# Substitutions at the interface of a nanobody with UPF0145 protein IG193_00150

The starting design was a nanobody (VHH) of 117 residues, modelled against the strands and a neighbouring helix of its target, UPF0145 protein IG193_00150. All structures and binding outcomes were computational estimates, and none was measured.

Target sequence: MIVTTTPSVPGYRVKRVIGVVTGMSIRTRGLLGRVAAGLEALVGGASSAYLSELKKAREEALNDLISSARALGANAVVGLDFETSEVLEGFIVVTATGTAVEVEPEQ

Starting design: QLQLVESGGGLVQAGGSLRLSCTASGSSNMMGWFRQGPGKEREFVAVIRWGSGKPYYVDSVKGRFTISRDNAKNTLYLQMNSLKSEDTAVYYCAAFVPRGGRVELYWGKGTRVTVSS

Structure prediction before any mutation:
């Protein structure tokens, strides 16, 4: 599946716009704090372990979005955007949003 | 305004099972369960993507709890098996709705689960 932040896919035309798709993942602040503290005990890069965990959360949200798009018959998602929100104290939601489309090669 | 109504709480022996339900008055992107034990803060239990049905669980309930949904009835479920005394809590249904650049969170009134030894 083609996934892009741009509104279009170079070399392809949009045959059909299917709709908006979202994916979500979560992390708790307790988990993120434990990961950061563990790295400090090892040597350097406490922020690196924390960022790695947030990167995993984005990948999970993206995979959730892709699964939804594929289930609707899409072969591409355009206009991908990520948002991270603390919706409850200590509960973080990562949201991926995009437009599910069917694309075909341009002649 | 989105309304959430939970049911299915009660008293059960350790090792037993309960099934919680939550009926929503409208649509949402993700729904889930949180719980608050005596003298504790509200904590995450499980969430499910409404469209794909993909679930996420806190580690302490993995393998014991199953979250599911019925799109036609607009109803969320939590099947709780192998219950432990530490699962005693008020269980809250929650719905997550993206609105512009933020996620709005809606809560039910809660349903009490008591696990006796």
């Amino acid at each position: 599946m083609i996934v892009t932040t741009t509104p279009s896919v170079p070399g392809y035309r949009v045959k059909r716009v299917i709709g908006v798709v979202t994916g979500m993942s979560i992390r708790t602040r307790g988990l993120l704090g434990r990961v950061a503290a563990g790295l400090e005990a090892l040597v350097g890069g406490a922020s690196s372990a924390y960022l790695s965990e947030l990167k995993k959360a984005r990948e999970e949200a993206l995979n959730d979005l892709i699964s939804s798009a594929r289930a609707l018959g899409a072969n591409a998602v355009v206009g991908l955007d990520f948002e991270t929100s603390e919706v409850l104290e200590g509960f973080i939601v990562v949201t991926a949003t995009g437009t599910a489309v069917e694309v075909e090669p341009e002649q | 305004q989105l309304q959430l109504v939970e049911s299915g709480g009660g008293l059960v022996q350790a090792g037993g099972s309960l099934r919680l339900s939550c009926t929503a008055s409208g649509s949402s992107n993700m729904m889930g369960w949180f719980r608050q034990g005596p003298g504790k803060e509200r904590e995450f239990v499980a969430v499910i993507r409404w469209g794909s049905g993909k679930p996420y669980y806190v580690d302490s309930v993995k393998g014991r709890f199953t979250i599911s949904r019925d799109n036609a009835k607009n109803t969320l479920y939590l099947q709780m098996n192998s219950l432990k005394s530490e699962d005693t809590a008020v269980y809250y249904c929650a719905a997550f709705v993206p609105r512009g650049g933020r996620v709005e969170l809606y809560w039910g009134k809660g349903t009490r689960v008591t696990v006796s030894s």

Numbering is sequential along each chain and follows no antibody scheme. Residues belong to the binder unless marked as the target's.

The starting interface was mostly hydrophobic. Binder residues N29, M30 and P98 gathered around target M24, while M30 and F44 met target I26. Binder residues F34, F44, F96, V103, L105 and W107 together covered a patch formed by target V87, L88, F91 and V93. On the helical side, R49 lay against target M24 and D64, and S52 formed a hydrogen bond to that aspartate. Each trial modified the best design so far, termed the parent, and was compared with it.

## The CDR2 region and the target helix

In trial 1, K54->T was predicted to be roughly neutral for binding. Neither lysine nor threonine kept a steady contact with the target, so the loss of length and charge probably mattered little in this pose. Elsewhere, M30 gained contact with target S25 and F96 lost contact with target F91. The parent was retained.

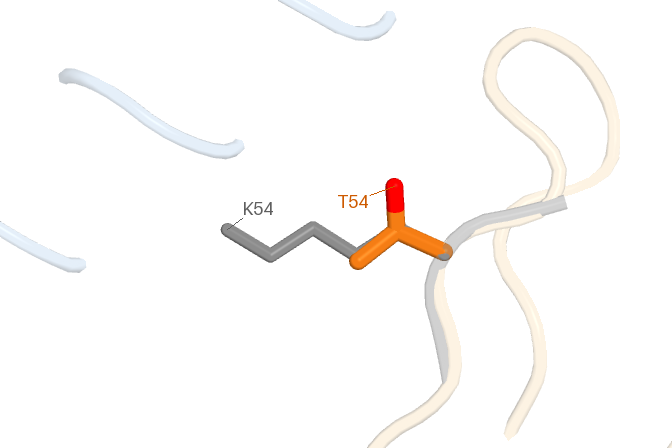
K54->T, with the old binder laid onto the new pose and no target residue near enough to draw; close-ups show the old side chain in gray, the new one in orange and target residues in blue. The close-ups each come from a single predicted structure, whose polar contacts are dashed; a bond that most other predictions lack is treated as absent in the text.

When Y56->R was made in trial 2, predicted binding went down. The tyrosine had no steady target partner, and the arginine variant could not be placed on the target with confidence. The contacts therefore did not explain the decline, and Y56 was kept.

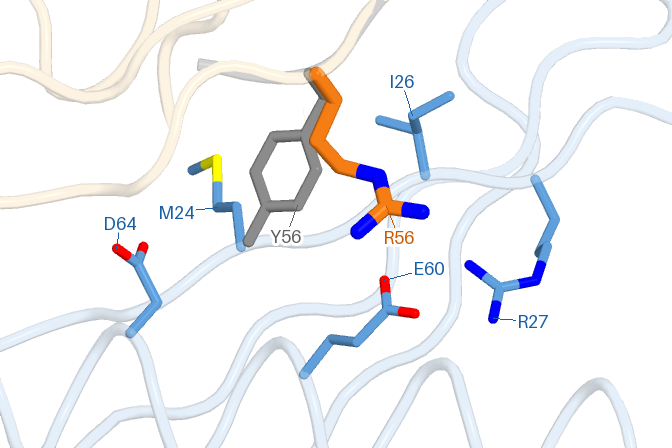
Y56->R, with the variant laid onto the earlier design's pose, beside target M24, I26, R27, E60 and D64.

The trial 3 variant, combining Y56->R with R102->N in CDR3, was predicted to perform worse than the parent. R102 had only grazed target E83, and the variant again lacked a reliable pose. The added substitution did not rescue Y56->R, although its own effect was not isolated. Neither was carried forward.

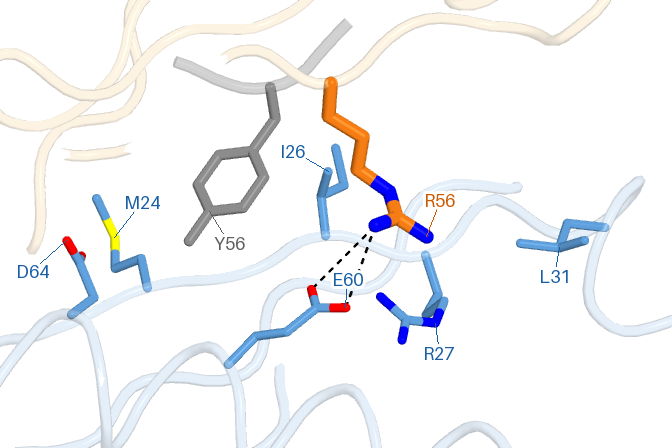
Y56->R in trial 3, with target M24, I26, R27, L31, E60 and D64.

Following R49->V in trial 4, predicted affinity increased greatly over that of the parent. Arginine had rested against target M24 and D64, whereas valine touched only the aspartate. The gains appeared nearby: K54 now lay against target E60, and Y56 met target S25 and formed a hydrogen bond to target E60. A compact side chain may have let this region settle closer to the helix, which would explain why giving up a positive charge beside an acidic surface was beneficial. This variant became the parent.

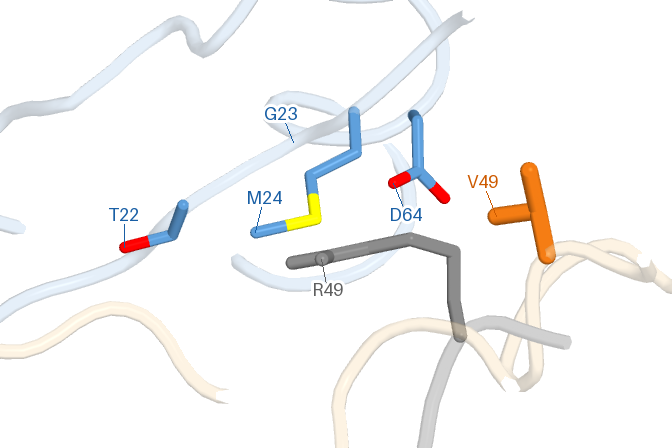
R49->V, with target T22, G23, M24 and D64.

## Loops around target M24 and I26

In trial 5, M30->I was predicted to be strongly unfavorable for binding. Methionine, in CDR1, had spanned target M24 and I26, and no dependable pose was found with isoleucine. The two residues are similar in size and hydrophobicity, but isoleucine branches next to the backbone and may have lacked the reach and flexibility to fit here. M30 was retained.

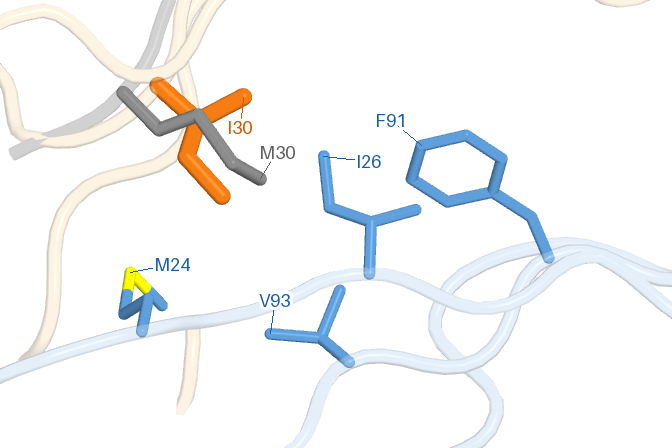
M30->I, with target M24, I26, F91 and V93.

With Y56->N in trial 6, modelled binding fell sharply. The tyrosine had lain along target S25 and I26 while hydrogen bonding to target E60, and asparagine kept only the contact with target I26. Although asparagine can form hydrogen bonds, it was probably too short to link the strand to the helix as tyrosine had. The substitution was discarded.

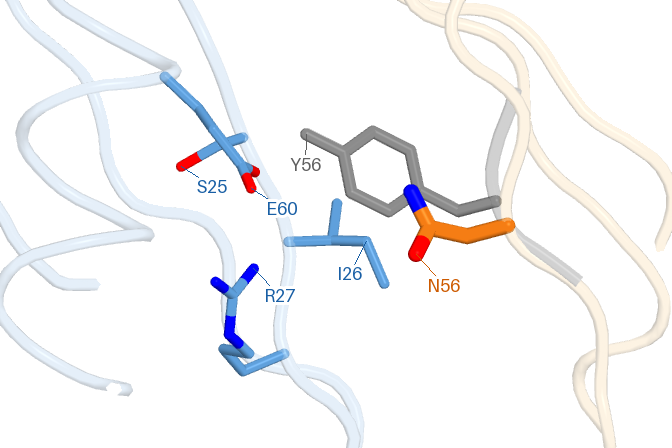
Y56->N, with target S25, I26, R27 and E60.

The P98->G variant of trial 7 performed better than the parent in the predictions. Proline had packed against target T22 and M24, which glycine only brushed, so direct contacts did not account for the improvement. Removing the proline ring may have relieved crowding or a backbone constraint in CDR3. The new parent carried both V49 and G98.

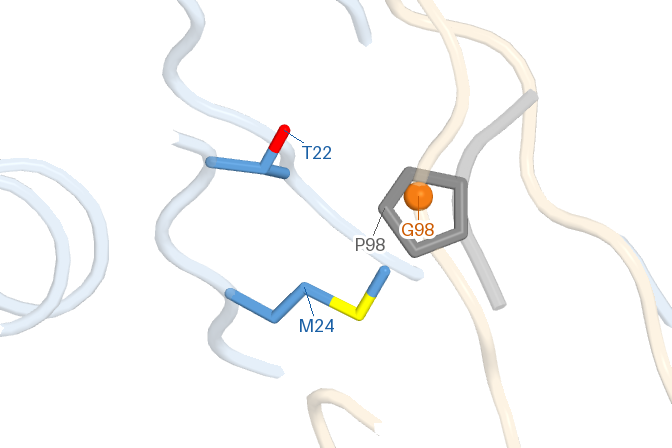
P98->G, with target T22 and M24.

After W50->S and G101->R were made together in trial 8, computed affinity increased relative to the parent. W50 had no steady target contact, and serine lightly touched target D64. The backbone of G101 had formed hydrogen bonds to target T95 and T97, which gave way to glancing contacts between arginine and target E83 and S85. Elsewhere, F44 gained packing against target I26 and V49 against target M24, while N29 exchanged a hydrogen bond to the backbone of target T22 for packing on that residue. Reduced bulk in CDR2 or a positive charge near target E83 could have helped, but the effects were not separated. Both substitutions were carried forward.

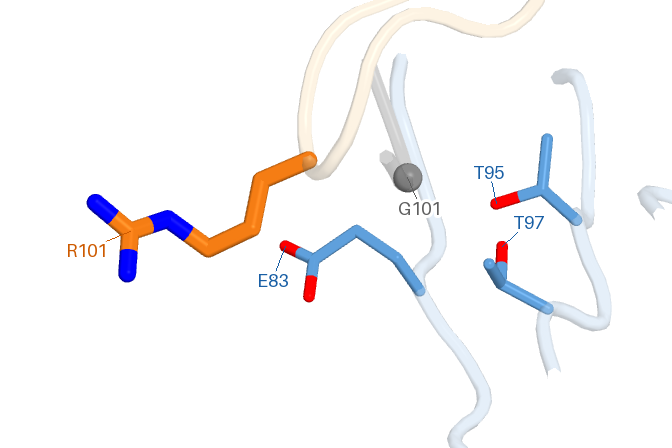
G101->R, with target E83, T95 and T97.

## The hydrophobic centre and its polar edge

In trial 9, F96->Y was computed to be highly unfavorable for binding. The phenylalanine had sat among target M24, V87, F91 and V93, and the tyrosine variant yielded no trustworthy pose. The added hydroxyl would presumably have entered nonpolar surroundings, where shedding water without gaining a hydrogen bond is costly. F96 was kept.

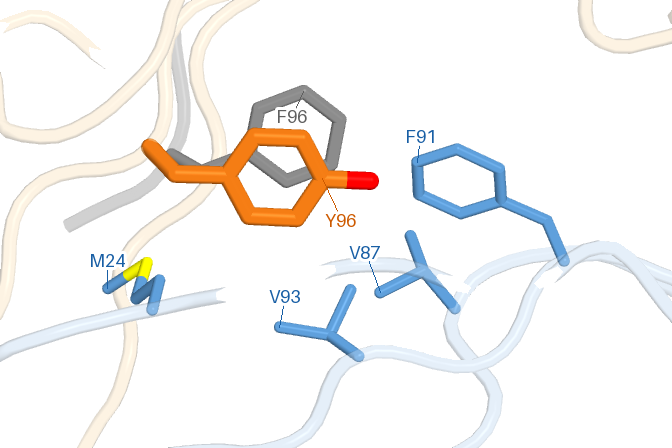
F96->Y, with target M24, V87, F91 and V93.

When S52->Y and Y56->T were combined in trial 10, predicted binding dropped steeply. S52 had rested on target D64 and hydrogen bonded to it through its own backbone, while Y56 had engaged target S25, I26 and E60. Neither replacement held a steady contact. M30 also lost target F91, F44 lost target I26, and N29 returned from packing on target T22 to hydrogen bonding with its backbone. The loss of Y56 was a plausible cause given trial 6, but the bulky Y52 may have contributed too. The parent was unchanged.

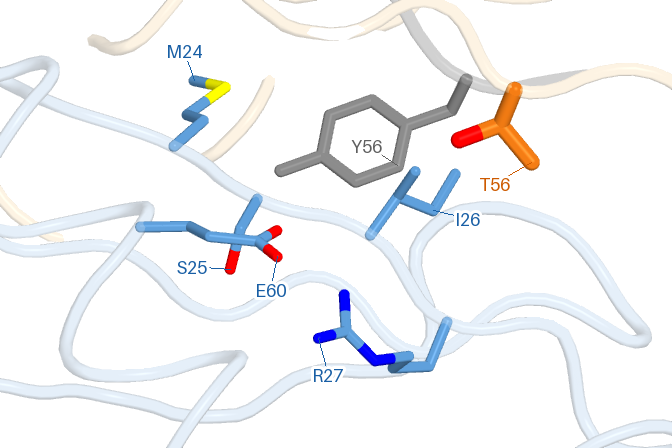
Y56->T, with target M24, S25, I26, R27 and E60.

The F96->I variant of trial 11 was predicted to perform far worse than the parent. Isoleucine still reached target M24 and F91, but not target V87 or V93. Packing was also lost between M30 and target F91, V49 and target M24, and Y56 and target E60, although S52 gained a hydrogen bond to target D64. Together with the tyrosine result, this suggested that the site needed a side chain both broad and fully nonpolar. Phenylalanine again stayed.

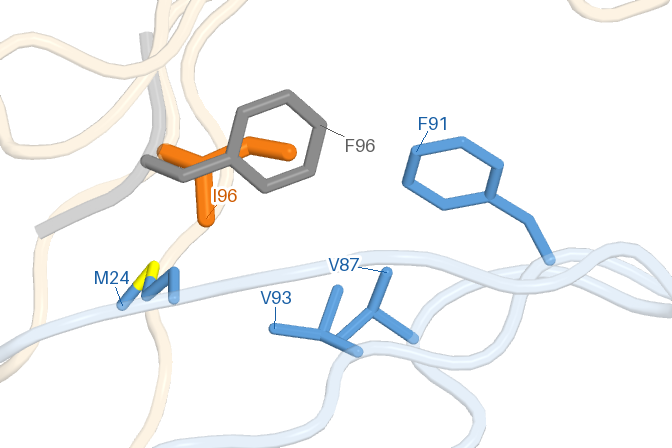
F96->I, with target M24, V87, F91 and V93.

Following M30->W in trial 12, modelled affinity decreased greatly from that of the parent. Methionine had contacted target M24, I26 and F91, whereas the tryptophan variant could not be positioned reliably. The rigid indole was probably too large for a space that suited a slender, flexible chain, and the substitution was dropped.

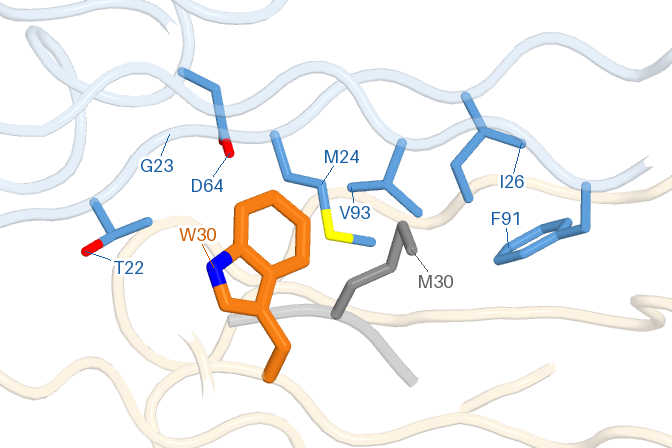
M30->W, with target T22, G23, M24, I26, D64, F91 and V93.

In trial 13, the pair M30->L and G98->A was predicted to be unfavorable for binding. Leucine kept the contact with target M24 but lost those with target I26 and F91. Alanine packed against target T22, where glycine had only skimmed target T22 and M24. In addition, F96 lost target M24 and S52 gained a hydrogen bond to target D64. The contacts pointed to the shorter reach of leucine, though this trial alone could not assign the cause. The pair was not adopted.

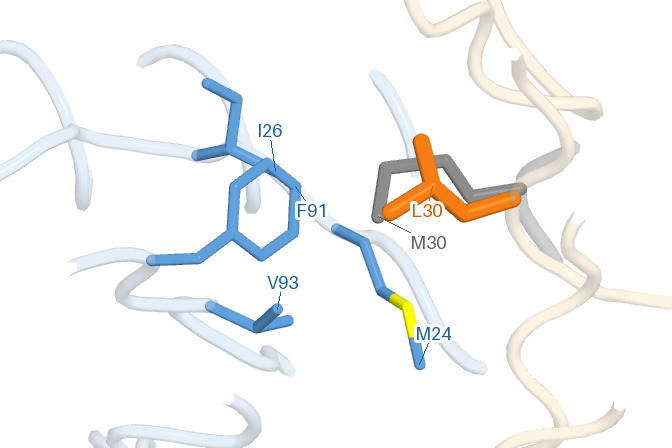
M30->L, with target M24, I26, F91 and V93.

## The CDR2 and CDR3 flanks

With the reversions V49->R and R101->G in trial 14, computed binding went down by a wide margin. R49 stayed against target D64 but replaced valine's packing on target M24 with a hydrogen bond to that residue's backbone. At position 101, light contacts with target E83 and S85 became light contacts with target E83, T95 and T97. N29 lost its packing on target T22, F44 lost target I26, and the G51 backbone lost its hydrogen bond to target D64. The result agreed with the preference for valine in trial 4, although a share for R101->G could not be excluded. The parent was retained.

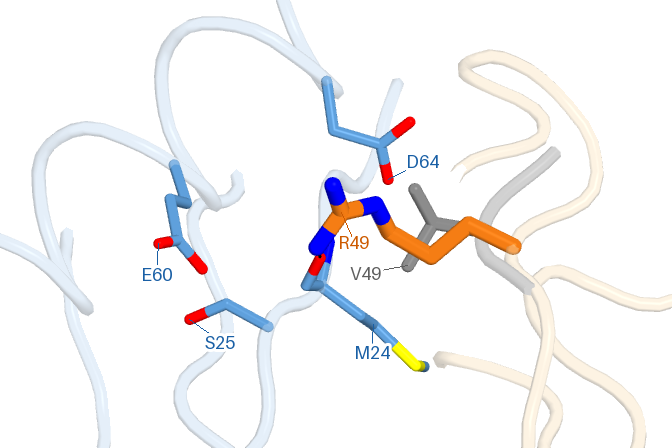
V49->R, with target M24, S25, E60 and D64.

The trial 15 variant, carrying G98->A alone, was predicted to perform about on par with the parent. Alanine again made firmer contact with target T22 than glycine had, and R101 gained a salt bridge with target D81, without evident net benefit. This tolerance implicated M30->L as the main liability in trial 13. It also suggested that the gain in trial 7 came from removing proline more than from any special property of glycine. G98 remained in the parent.

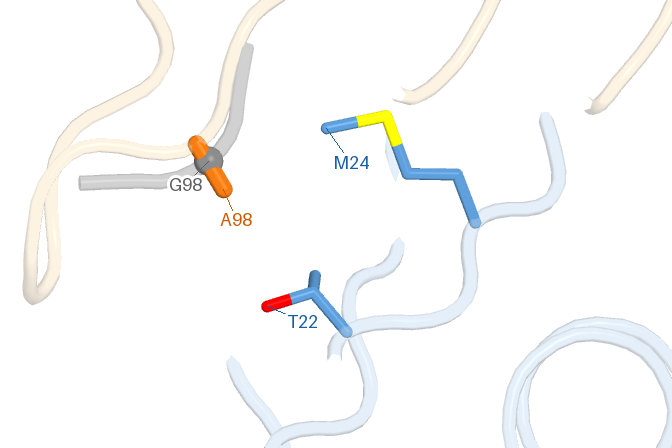
G98->A, with target T22 and M24.

After V49->Y and L105->F in trial 16, predicted affinity fell far below that of the parent. Y49 kept valine's partners, target M24 and D64, added packing on target S25 and E60, and hydrogen bonded to target E60 and the backbone of target I26. F105 touched target V87 and L88, as leucine had. M30 gained target S25 and Y56 gained target R27, but hydrophobic packing was lost between M30 and target F91, F34 and target L88, and F44 and target I26. One or both larger side chains may have shifted the binder, so that the new contacts came at the expense of the central fit. Neither was kept.

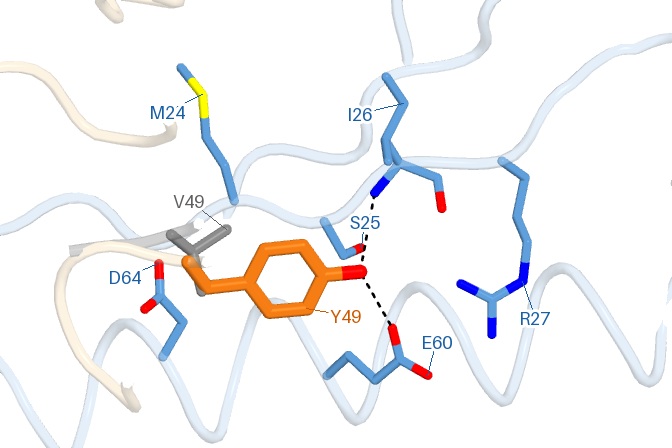
V49->Y, with target M24, S25, I26, R27, E60 and D64.

In trial 17, V47->W together with V103->A was predicted to be strongly unfavorable for binding. V47 had lain against target I26 and F91, and V103 against target M24 and V87, but the variant had no convincing pose. Tryptophan may have overfilled one site and alanine may have left a gap at the other; their separate effects remained unknown. Both valines were retained.

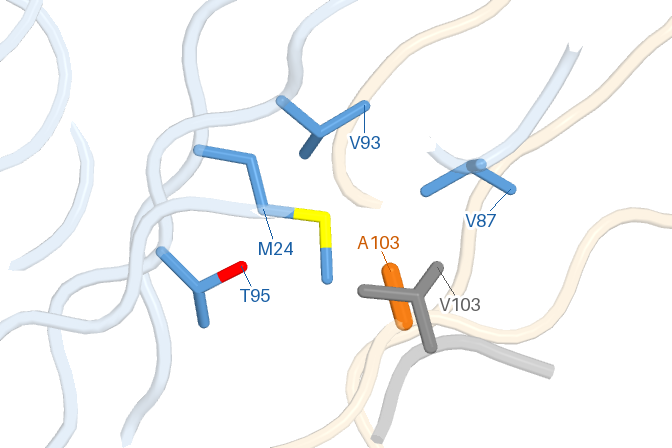
V103->A, with target M24, V87, V93 and T95.

## The interface as a whole

The best design was the variant from trial 8, which carried R49->V, W50->S, P98->G and G101->R. It was predicted to bind far better than the starting design, and its interface was modelled with confidence.

Final design: QLQLVESGGGLVQAGGSLRLSCTASGSSNMMGWFRQGPGKEREFVAVIVSGSGKPYYVDSVKGRFTISRDNAKNTLYLQMNSLKSEDTAVYYCAAFVGRGRRVELYWGKGTRVTVSS

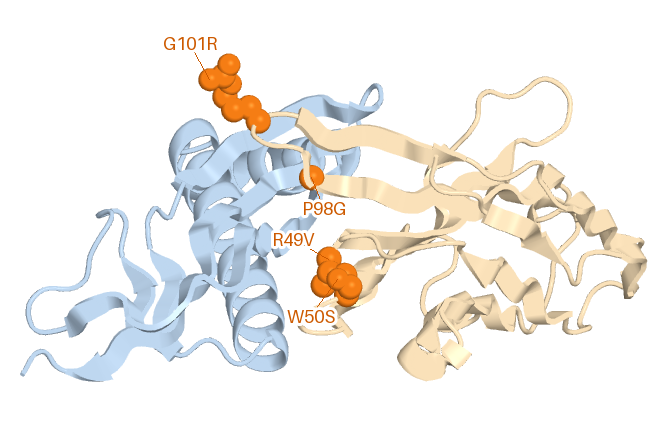
The whole final complex, with the target in pale blue, the binder in pale orange and the side chains that differ from the start as orange spheres.

The predictions favored closely fitted nonpolar side chains over target M24, I26, V87, L88, F91 and V93. Unbranched methionine was preferred at binder position 30 and phenylalanine at 96, where even conservative replacements were costly. F34, F44, V47, V103, L105 and W107 completed this surface, although none was varied alone.

Beside the helix, the predictions favored a compact valine at 49 and a tyrosine at 56 long enough to hydrogen bond to target E60. In that arrangement, the backbones of G51 and S52 bonded to target D64, K54 lay against target E60, and D59 formed a salt bridge with target R34. Position 98 suited glycine or alanine, and S50 and R101 were favored as a pair.

The changes to avoid, according to the predictions, were branching or bulk at 30, a hydroxyl or loss of the ring at 96, replacement of Y56, proline at 98, and arginine or probably other large residues at 49. New polar contacts did not improve predicted binding in the variants that also lost central hydrophobic packing.